The target is the pyridoxamine kinase domain protein, and the starting binder is an antibody Fv, numbered sequentially along each chain.

Target sequence: MVKHLARAGYSRDRFEMLLVTADEAWHISRPLVDFGMRQPVGVGDVTSGLLLVKLLQGATLQEALEHVTAAVYEIMVTTKAMQEYELQVVAAQDRIAKPEHDFSATKL

Starting design, heavy-chain then light-chain: VH: EVQLVESGGGLVQPGGSLRLSCAASGFTFSAYPMHWVRQATGKGLEWVSGINVLGVTAYPDSVKGRFTISRENAKNSLYLQMNSLRAGDTAVYYCARWLSPFNTKKTLRDVWGQGTTVTVSS VL: DIQMTQSPSTLSASVGDRVTITCRASQSIILGVAWYQQKPGKAPKLLIYKDDRLQSGVPSRFSGSGSGTEFTLTISSLQPDDFATYYCKQNNFESTFGQGTKVEIK

Predicted complex (target, then binder):
Amino acid sequence: MVKHLARAGYSRDRFEMLLVTADEAWHISRPLVDFGMRQPVGVGDVTSGLLLVKLLQGATLQEALEHVTAAVYEIMVTTKAMQEYELQVVAAQDRIAKPEHDFSATKL
Amino acid sequence: EVQLVESGGGLVQPGGSLRLSCAASGFTFSAYPMHWVRQATGKGLEWVSGINVLGVTAYPDSVKGRFTISRENAKNSLYLQMNSLRAGDTAVYYCARWLSPFNTKKTLRDVWGQGTTVTVSS
Amino acid sequence: DIQMTQSPSTLSASVGDRVTITCRASQSIILGVAWYQQKPGKAPKLLIYKDDRLQSGVPSRFSGSGSGTEFTLTISSLQPDDFATYYCKQNNFESTFGQGTKVEIK
């Protein structure tokens, strides 16, 4: 059971997450997408929702974490490129399904 | 090495119960969905249950309500509780860790146990 | 339950032949299909884990294609080691196998 999924520390250039279950912990990072003074809300909710969907579809824990990280990155890049502050999930939907970037999780 | 070893098969009368076990080793068991698949002699493969990483279970109509899959992650163990057994449940039962359709790793593979035989006969 | 229907049920072929096995789903399969080879007394061996994605270590004479409701497994040049029964499996978490196709070496 997933017990904790949250940003792990704060870096100027990276967004890092820690996924913790009763049996294991995983670390993953992606480039930080900076919106300046105003940040989009709902990143955590989107992350948790996408993770849940992947796990229900039968992904492994590692596959789900890696996919979600890539998908959220694509949403953030798309949102910034559109100069928006509300997450642009619909505009990014094809890239959520087939992300252009690949991030690897490390088991701790 | 990654291994799955089934046990608990045997002879049981119709209406009886049996509990199968699958011991997993060589991988982080809790991180993977797990499945049971059966095969009657001379017949095809039939999926009979799955349990995902969240512990959510699934069954085909042929066994729903009679079979219960469970896992003990601390013991690296998968179970199948079979109740109200019928002659049609006679088969070799495999536990399996399937290579996911989401797989991107070249080193991962499907893993199946050797099977354990269940015979339902009066 | 999603039904997976394989054809043919039995196929006789000679070494070197091109062999094609078809699997049809009762509804569209978003997560695609896997293909398995099974020899008597053995557990199934995975060949293709999603439509056309070959598992590492599987000979390149095996290939897969298809989407939606129709999927195929092709053996480009049948070898003696390929005598076996082949199954498709739809990859949803609530999974289903086809009935199998027995390939007999003529």

Every structure and every binding outcome below was computed with a model that scores the interface; nothing was measured.

## Step 1: Ser30, Tyr32 and Pro33

Following heavy-chain p.Ser30Thr + p.Tyr32Phe + p.Pro33Asp, predicted binding to the target was greatly reduced. All three residues sit in the first heavy-chain CDR loop. Before the swaps, Pro33 lay against the target's Gly58, Ala59 and Thr60, Tyr32 rested on Thr60, and Ser30 made slight contact with Asp23 and Glu24. With the swaps in place, the model could not settle on how the partners fit together, so there are no new contacts to read. One possible reason is that Asp33 put a negative charge where an uncharged, largely apolar ring had met Gly58 and Ala59. The three swaps came together, so none can be blamed alone. The starting design remained the current lead.

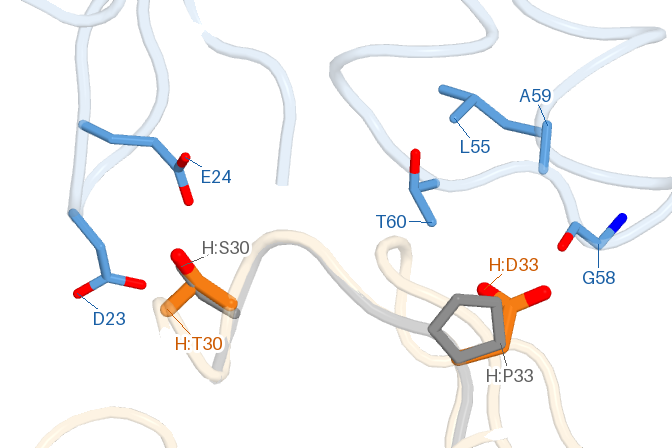
Heavy-chain p.Pro33Asp and p.Ser30Thr laid onto the earlier design's pose, old side chains gray and new ones orange, with the target's Asp23, Glu24, Leu55, Gly58, Ala59 and Thr60 in blue. Only one of the repeated predictions is pictured each time, with dashes for its possible hydrogen bonds; a bond that most other predictions lack is treated as absent in the text.

## Step 2: Ala31, Leu54 and light-chain Phe93

Here's my read on heavy-chain p.Ala31Asp + p.Leu54Phe with light-chain p.Phe93Trp: probably a large loss in affinity, as far as the model can tell. In the current lead, Ala31 in the first heavy-chain CDR paired backbone to backbone with the target's Leu61. Leu54, in the second, lay against Leu55 and Leu56, while light-chain Phe93 only skimmed Leu56, Gln57 and Gly58. The changed version gave no dependable arrangement at the interface. Asp31 would bring a charge close to apolar Leu61, which may have hurt, but the trio cannot be pulled apart. None of the swaps was kept.

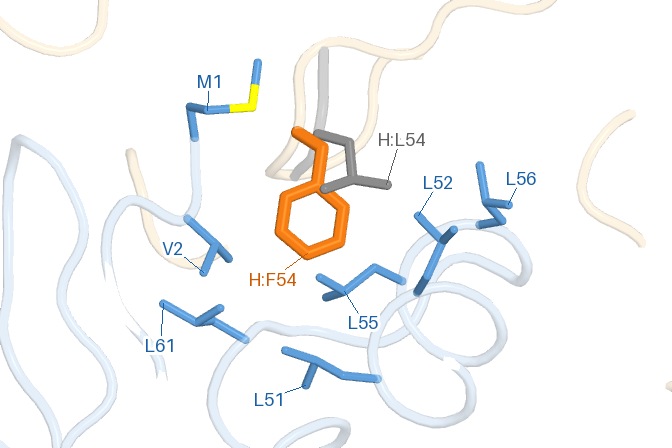
Heavy-chain p.Leu54Phe laid onto the earlier design's pose, near the target's Met1, Val2, Leu51, Leu52, Leu55, Leu56 and Leu61.

## Step 3: Ala58, Asn103 and Lys105

Against the target, the heavy-chain p.Ala58Asn + p.Asn103Ser + p.Lys105Ser form was predicted to perform worse than the current lead. Position 58, in the second CDR, had no lasting contact with the target before or after. Position 103, in the third, touched the target's Glu63 only lightly in both versions. The clear change was at position 105, also in the third CDR: Lys105 had formed a salt bridge with the target's Glu66, and Ser105 formed no steady contact. Leu54 picked up a contact with Met1. The likeliest reason for the loss is charge, since Ser has none to offer Glu66, though the swaps were not tested separately. The lead stayed as it was.

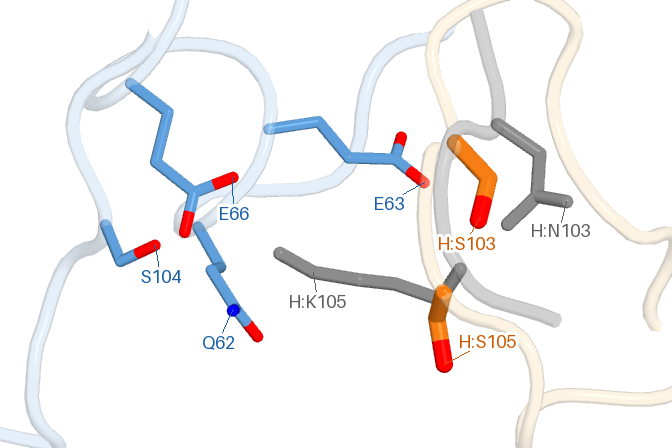
Heavy-chain p.Lys105Ser and p.Asn103Ser, with the target's Gln62, Glu63, Glu66 and Ser104.

## Step 4: Leu54

With heavy-chain p.Leu54Val, the predicted association of this binder with the target seemed to hold, with little change either way. Val54 rested on the same two target residues as Leu54 had, Leu55 and Leu56. Around it, heavy-chain Thr28 gained a hydrogen bond to Glu24, the Asn52 side chain gained one to the backbone of Leu56, and Val56 came to lie against Leu56. These extras brought no predicted benefit. Both side chains are apolar and similar in size, which may be why the exchange was neutral. Leu54 stayed in the lead.

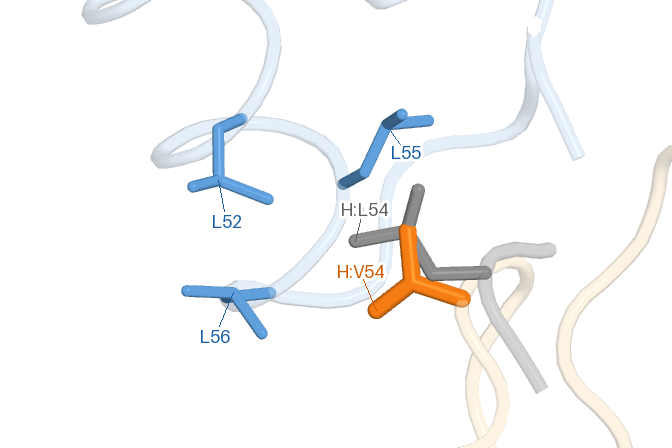
Heavy-chain p.Leu54Val beside the target's Leu52, Leu55 and Leu56.

## Step 5: Asn103

Following heavy-chain p.Asn103Tyr, predicted binding to the target was reduced. Asn103, in the third CDR, had met the target's Glu63 only in passing, and the much larger Tyr103 did no better. Elsewhere, Thr28 gained a hydrogen bond to Glu24. Nothing in these contacts explains the loss; at most, they show that the added aromatic bulk found no new partner. Asn103 was retained.

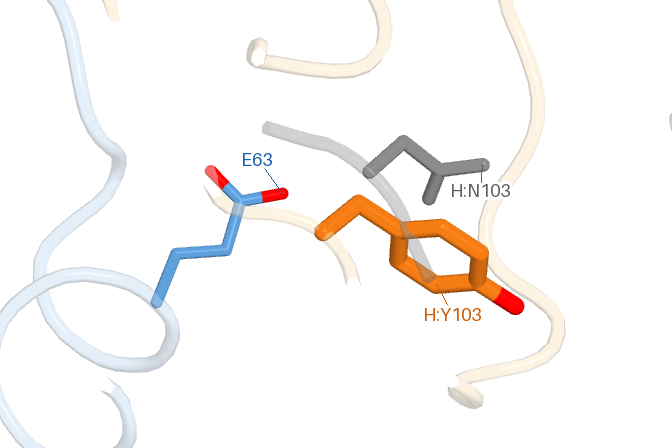
Heavy-chain p.Asn103Tyr and the target's Glu63.

## Step 6: Ser100

Here's my read on heavy-chain p.Ser100Thr: probably a gain in affinity, on the model's evidence. Ser100, in the third CDR, had a hydrogen bond to the target's Glu63. Thr100 kept that bond and also lay against the same residue. Nearby, Phe102 added a contact with Gly58, while Pro33 gave up its own contact there. A fair inference is that Thr keeps the hydroxyl of Ser and adds a methyl group, giving a little more surface to press on Glu63. Thr100 was carried forward into a new current lead.

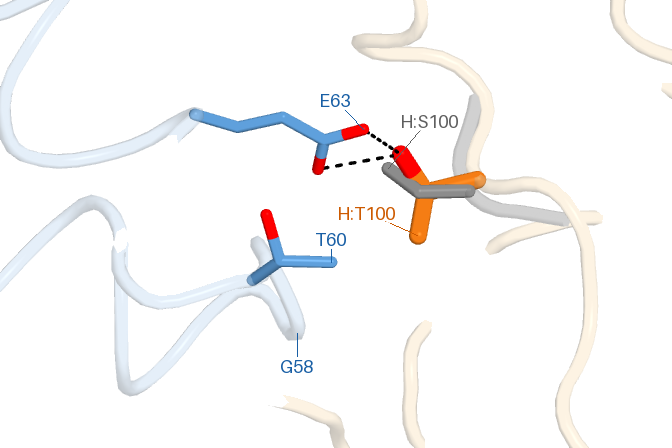
Heavy-chain p.Ser100Thr, with the target's Gly58, Thr60 and Glu63.

## Step 7: Ser30, Thr100 and Asn103

Against the target, the heavy-chain p.Ser30Trp + p.Thr100Asn + p.Asn103Thr form was predicted to perform far worse than the current lead. In that lead, Ser30 lay against the target's Asp23 and hydrogen-bonded to Glu24. Thr100 held Glu63 by a hydrogen bond and by direct packing, and Asn103 made only faint contact with Glu63. The altered design gave no trustworthy placement. Trp is far bulkier than Ser and may not have fitted beside Asp23 and Glu24, but the result belongs to the three swaps as a group. All were dropped.

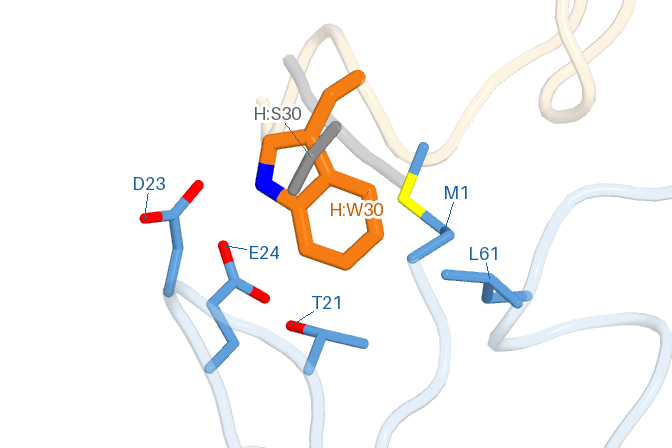
Heavy-chain p.Ser30Trp near the target's Met1, Thr21, Asp23, Glu24 and Leu61.

## Step 8: Leu54, Asn103 and light-chain Ile30

With heavy-chain p.Leu54Pro + p.Asn103Thr and light-chain p.Ile30Glu, the association of this binder with the target seemed to improve, again by prediction. Pro54 rested on the target's Leu55 and Leu56, just as Leu54 had. Thr103 met Glu63 as lightly as Asn103 did, and light-chain position 30 had no steady target contact in either form. The visible changes were in the first heavy-chain CDR: Thr28 now hydrogen-bonded to Glu24 and lay against it, Ser30 exchanged its hydrogen bond to Glu24 for one to Asp23, and Pro33 lost its contact with Ala59. These shifts may have helped, but they do not show which swap mattered. All three were carried forward in the new lead.

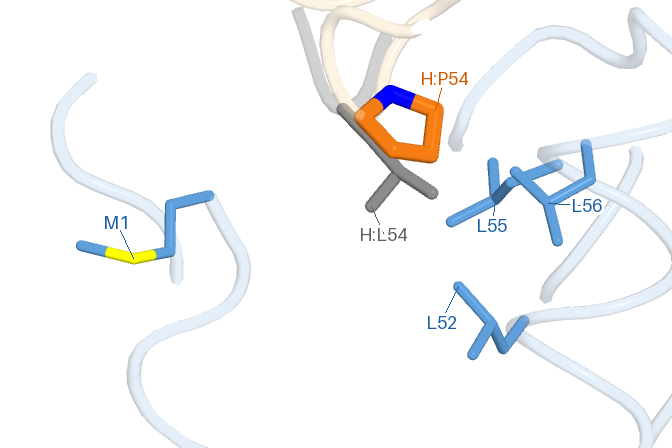
Heavy-chain p.Leu54Pro, with the target's Met1, Leu52, Leu55 and Leu56.

## Step 9: Pro33, Thr100 and light-chain Leu31

Following heavy-chain p.Pro33Asn + p.Thr100Asn with light-chain p.Leu31Thr, predicted binding to the target was greatly reduced. Pro33 had rested on the target's Thr60, Thr100 had both bonded to and pressed against Glu63, and light-chain Leu31 had brushed Gln57. The model found no reliable pose for the new version. Asn33 would put a polar amide where an apolar ring had been, a possible cause, but the swaps cannot be separated here. The lead was unchanged.

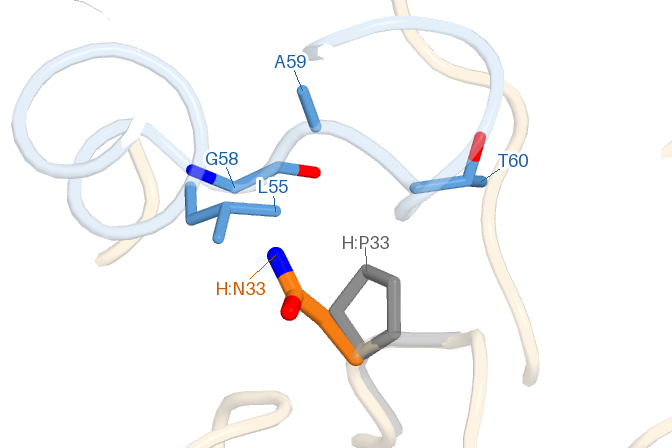
Heavy-chain p.Pro33Asn laid onto the earlier design's pose, near the target's Leu55, Gly58, Ala59 and Thr60.

## Step 10: Ala31

Here's my read on heavy-chain p.Ala31Ser: probably no real difference, according to the model. Ser31 kept the backbone pairing with the target's Leu61 and the packing against it, and added a hydrogen bond to Glu24. That extra bond earned no clear predicted gain. Ser is small, like Ala, which may be why the existing contacts survived. Ala31 remained in the lead.

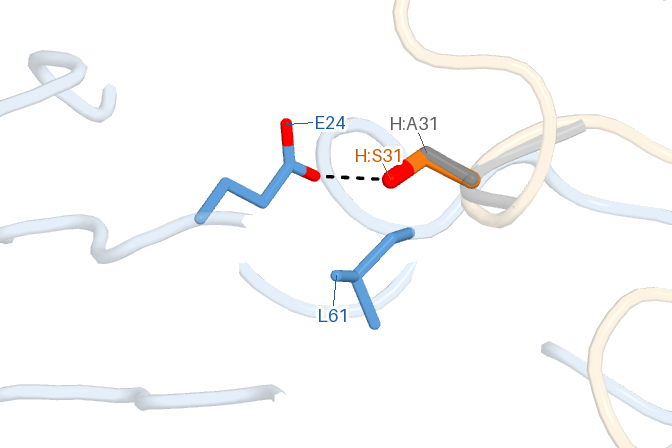
Heavy-chain p.Ala31Ser, with the target's Glu24 and Leu61.

## Step 11: Thr100

Against the target, the heavy-chain p.Thr100Asn form was predicted to perform far worse than the current lead. This time the swap stood alone. Asn100 still lay against the target's Glu63, but its hydrogen bond went to the backbone of Gly58 instead. Phe102 lost its contacts with Gly58 and Glu63, while Pro33 gained one with Gly58 and Val53 one with Leu61. Asn lacks the hydroxyl that Ser and Thr share, which may be why the bond to Glu63 was lost. Thr100 stayed.

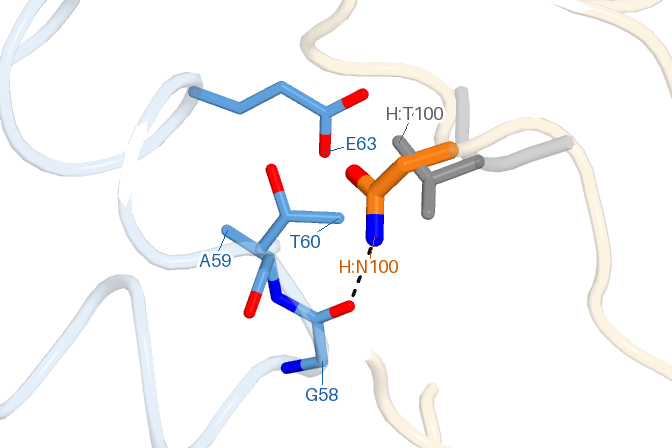
Heavy-chain p.Thr100Asn, with the target's Gly58, Ala59, Thr60 and Glu63.

## Step 12: Pro54

With heavy-chain p.Pro54Leu, the association of this binder with the target seemed to deteriorate, by the model's estimate. Leu54 sat on the target's Leu55 and Leu56 just as Pro54 did, so the contacts at this position do not explain the loss. Around it, Thr28 lost both its contacts with Glu24 and Ala31 no longer packed against Leu61. Ser30 gained a hydrogen bond to Glu24, Pro33 a contact with Ala59, and Val53 one with Thr60. The lost contacts may have outweighed the new ones. As a single swap, this isolates a predicted advantage for Pro over Leu in this design, and Pro54 was kept.

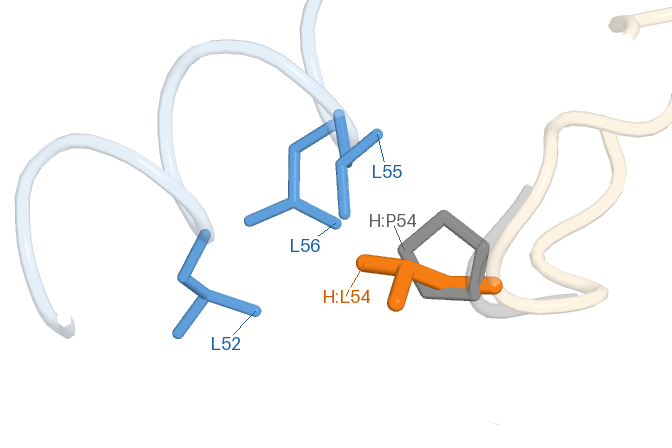
Heavy-chain p.Pro54Leu beside the target's Leu52, Leu55 and Leu56.

## Step 13: light-chain Asp51

Following light-chain p.Asp51Ser, predicted binding to the target was essentially unaltered. Position 51, in the second light-chain CDR, had no steady contact with the target in either form. Removing a charge that meets nothing on the target would be expected to matter little. Asp51 stayed.

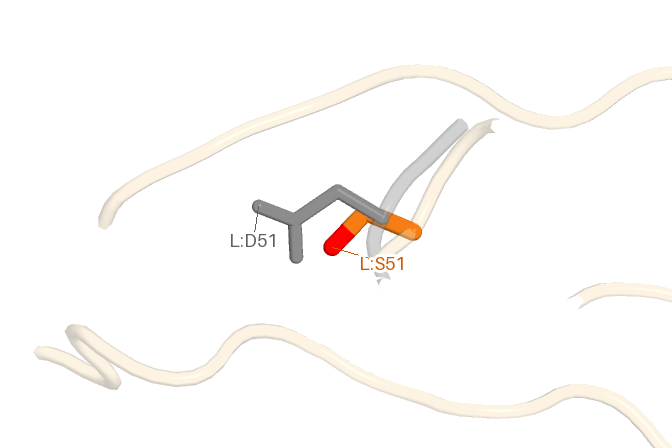
Light-chain p.Asp51Ser, with no target residue close enough to be drawn.

## Step 14: Trp98

Here's my read on heavy-chain p.Trp98Leu: probably no real difference, going by the prediction. Trp98 belongs to the third CDR but had no steady target contact, and neither did Leu98. The backbone of Thr103 gained a hydrogen bond to the target's Glu63, with no clear benefit. The large aromatic ring was not touching the target, which fits the flat result. Trp98 was kept.

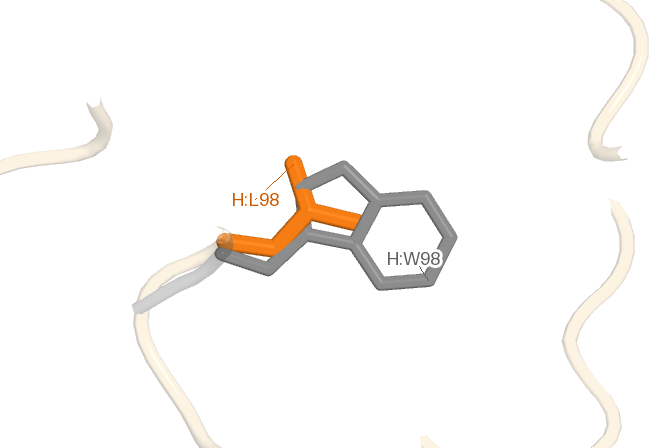
Heavy-chain p.Trp98Leu, with no target residue close enough to be drawn.

## Step 15: Tyr32 and Leu108

Against the target, the heavy-chain p.Tyr32Phe + p.Leu108Tyr form was predicted to perform better than the current lead. Phe32 rested on the target's Thr60, as Tyr32 had. Leu108, in the third CDR, had no steady contact, whereas Tyr108 lay against Thr60 and Glu63 and hydrogen-bonded to Glu63. Lys105 also added a salt bridge with Asp102 and contacts with Glu66 and Ser104. Tyr brings an aromatic ring and a hydroxyl that Leu lacks, which plausibly accounts for the new contacts. Still, the two swaps came together, so the gain is shared. Both were carried forward.

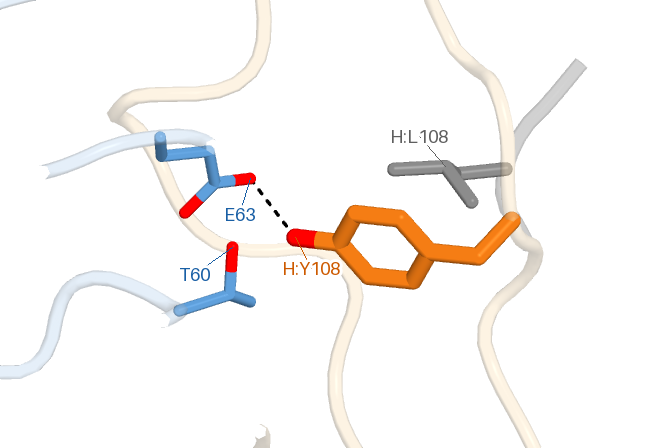
Heavy-chain p.Leu108Tyr, with the target's Thr60 and Glu63.

## The best design

This last lead is the best overall, with predicted binding far better than the starting design's. It carries heavy-chain p.Tyr32Phe + p.Leu54Pro + p.Ser100Thr + p.Asn103Thr + p.Leu108Tyr and light-chain p.Ile30Glu.

Final design, heavy-chain then light-chain: VH: EVQLVESGGGLVQPGGSLRLSCAASGFTFSAFPMHWVRQATGKGLEWVSGINVPGVTAYPDSVKGRFTISRENAKNSLYLQMNSLRAGDTAVYYCARWLTPFTTKKTYRDVWGQGTTVTVSS VL: DIQMTQSPSTLSASVGDRVTITCRASQSIELGVAWYQQKPGKAPKLLIYKDDRLQSGVPSRFSGSGSGTEFTLTISSLQPDDFATYYCKQNNFESTFGQGTKVEIK

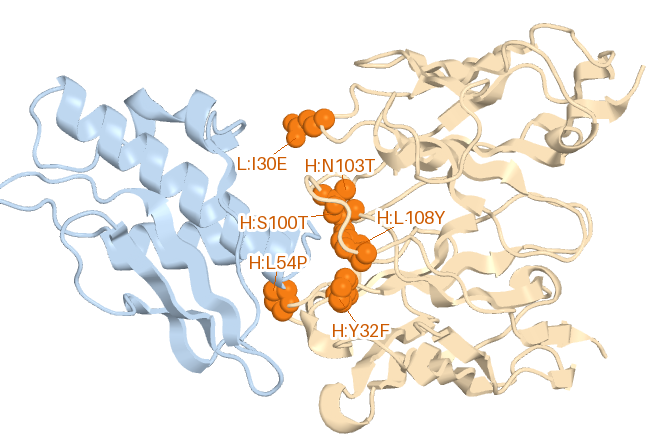
The whole final complex, target pale blue and binder pale orange, with the side chains that differ from the start shown as orange spheres.

## What this target wants from a binder

The predictions favor a heavy-chain-led interface. At position 100, they favor a small side chain with a hydroxyl to meet the target's Glu63: Thr over Ser, and not Asn. Tyr108 seems a useful second partner for Glu63, though it was tested only alongside Phe32. Lys105 suits the acidic Glu66 and Asp102, and losing its charge is probably costly. Phe102, never varied, spreads across Lys54, Gln57, Gly58, Ala59 and Glu63 and looks worth keeping.

Against Leu55 and Leu56, position 54 wants a compact apolar residue. Pro was favored over Leu, Val matched Leu, and Phe appeared only in a group that failed badly. Position 31 should stay small, as Ala or Ser, beside Leu61. Pro33 is best left alone: Asp and Asn both came in groups that fared far worse, although Asn100 alone could account for the second. Ser30 also looks safest unchanged, with less certainty.

Avoid Tyr at 103, where contact is slight anyway. Heavy-chain position 98 and light-chain position 51 look tolerant, so changes there promise little. Finally, an added hydrogen bond is no guarantee of a gain: several appeared in designs predicted to be no better, or even worse.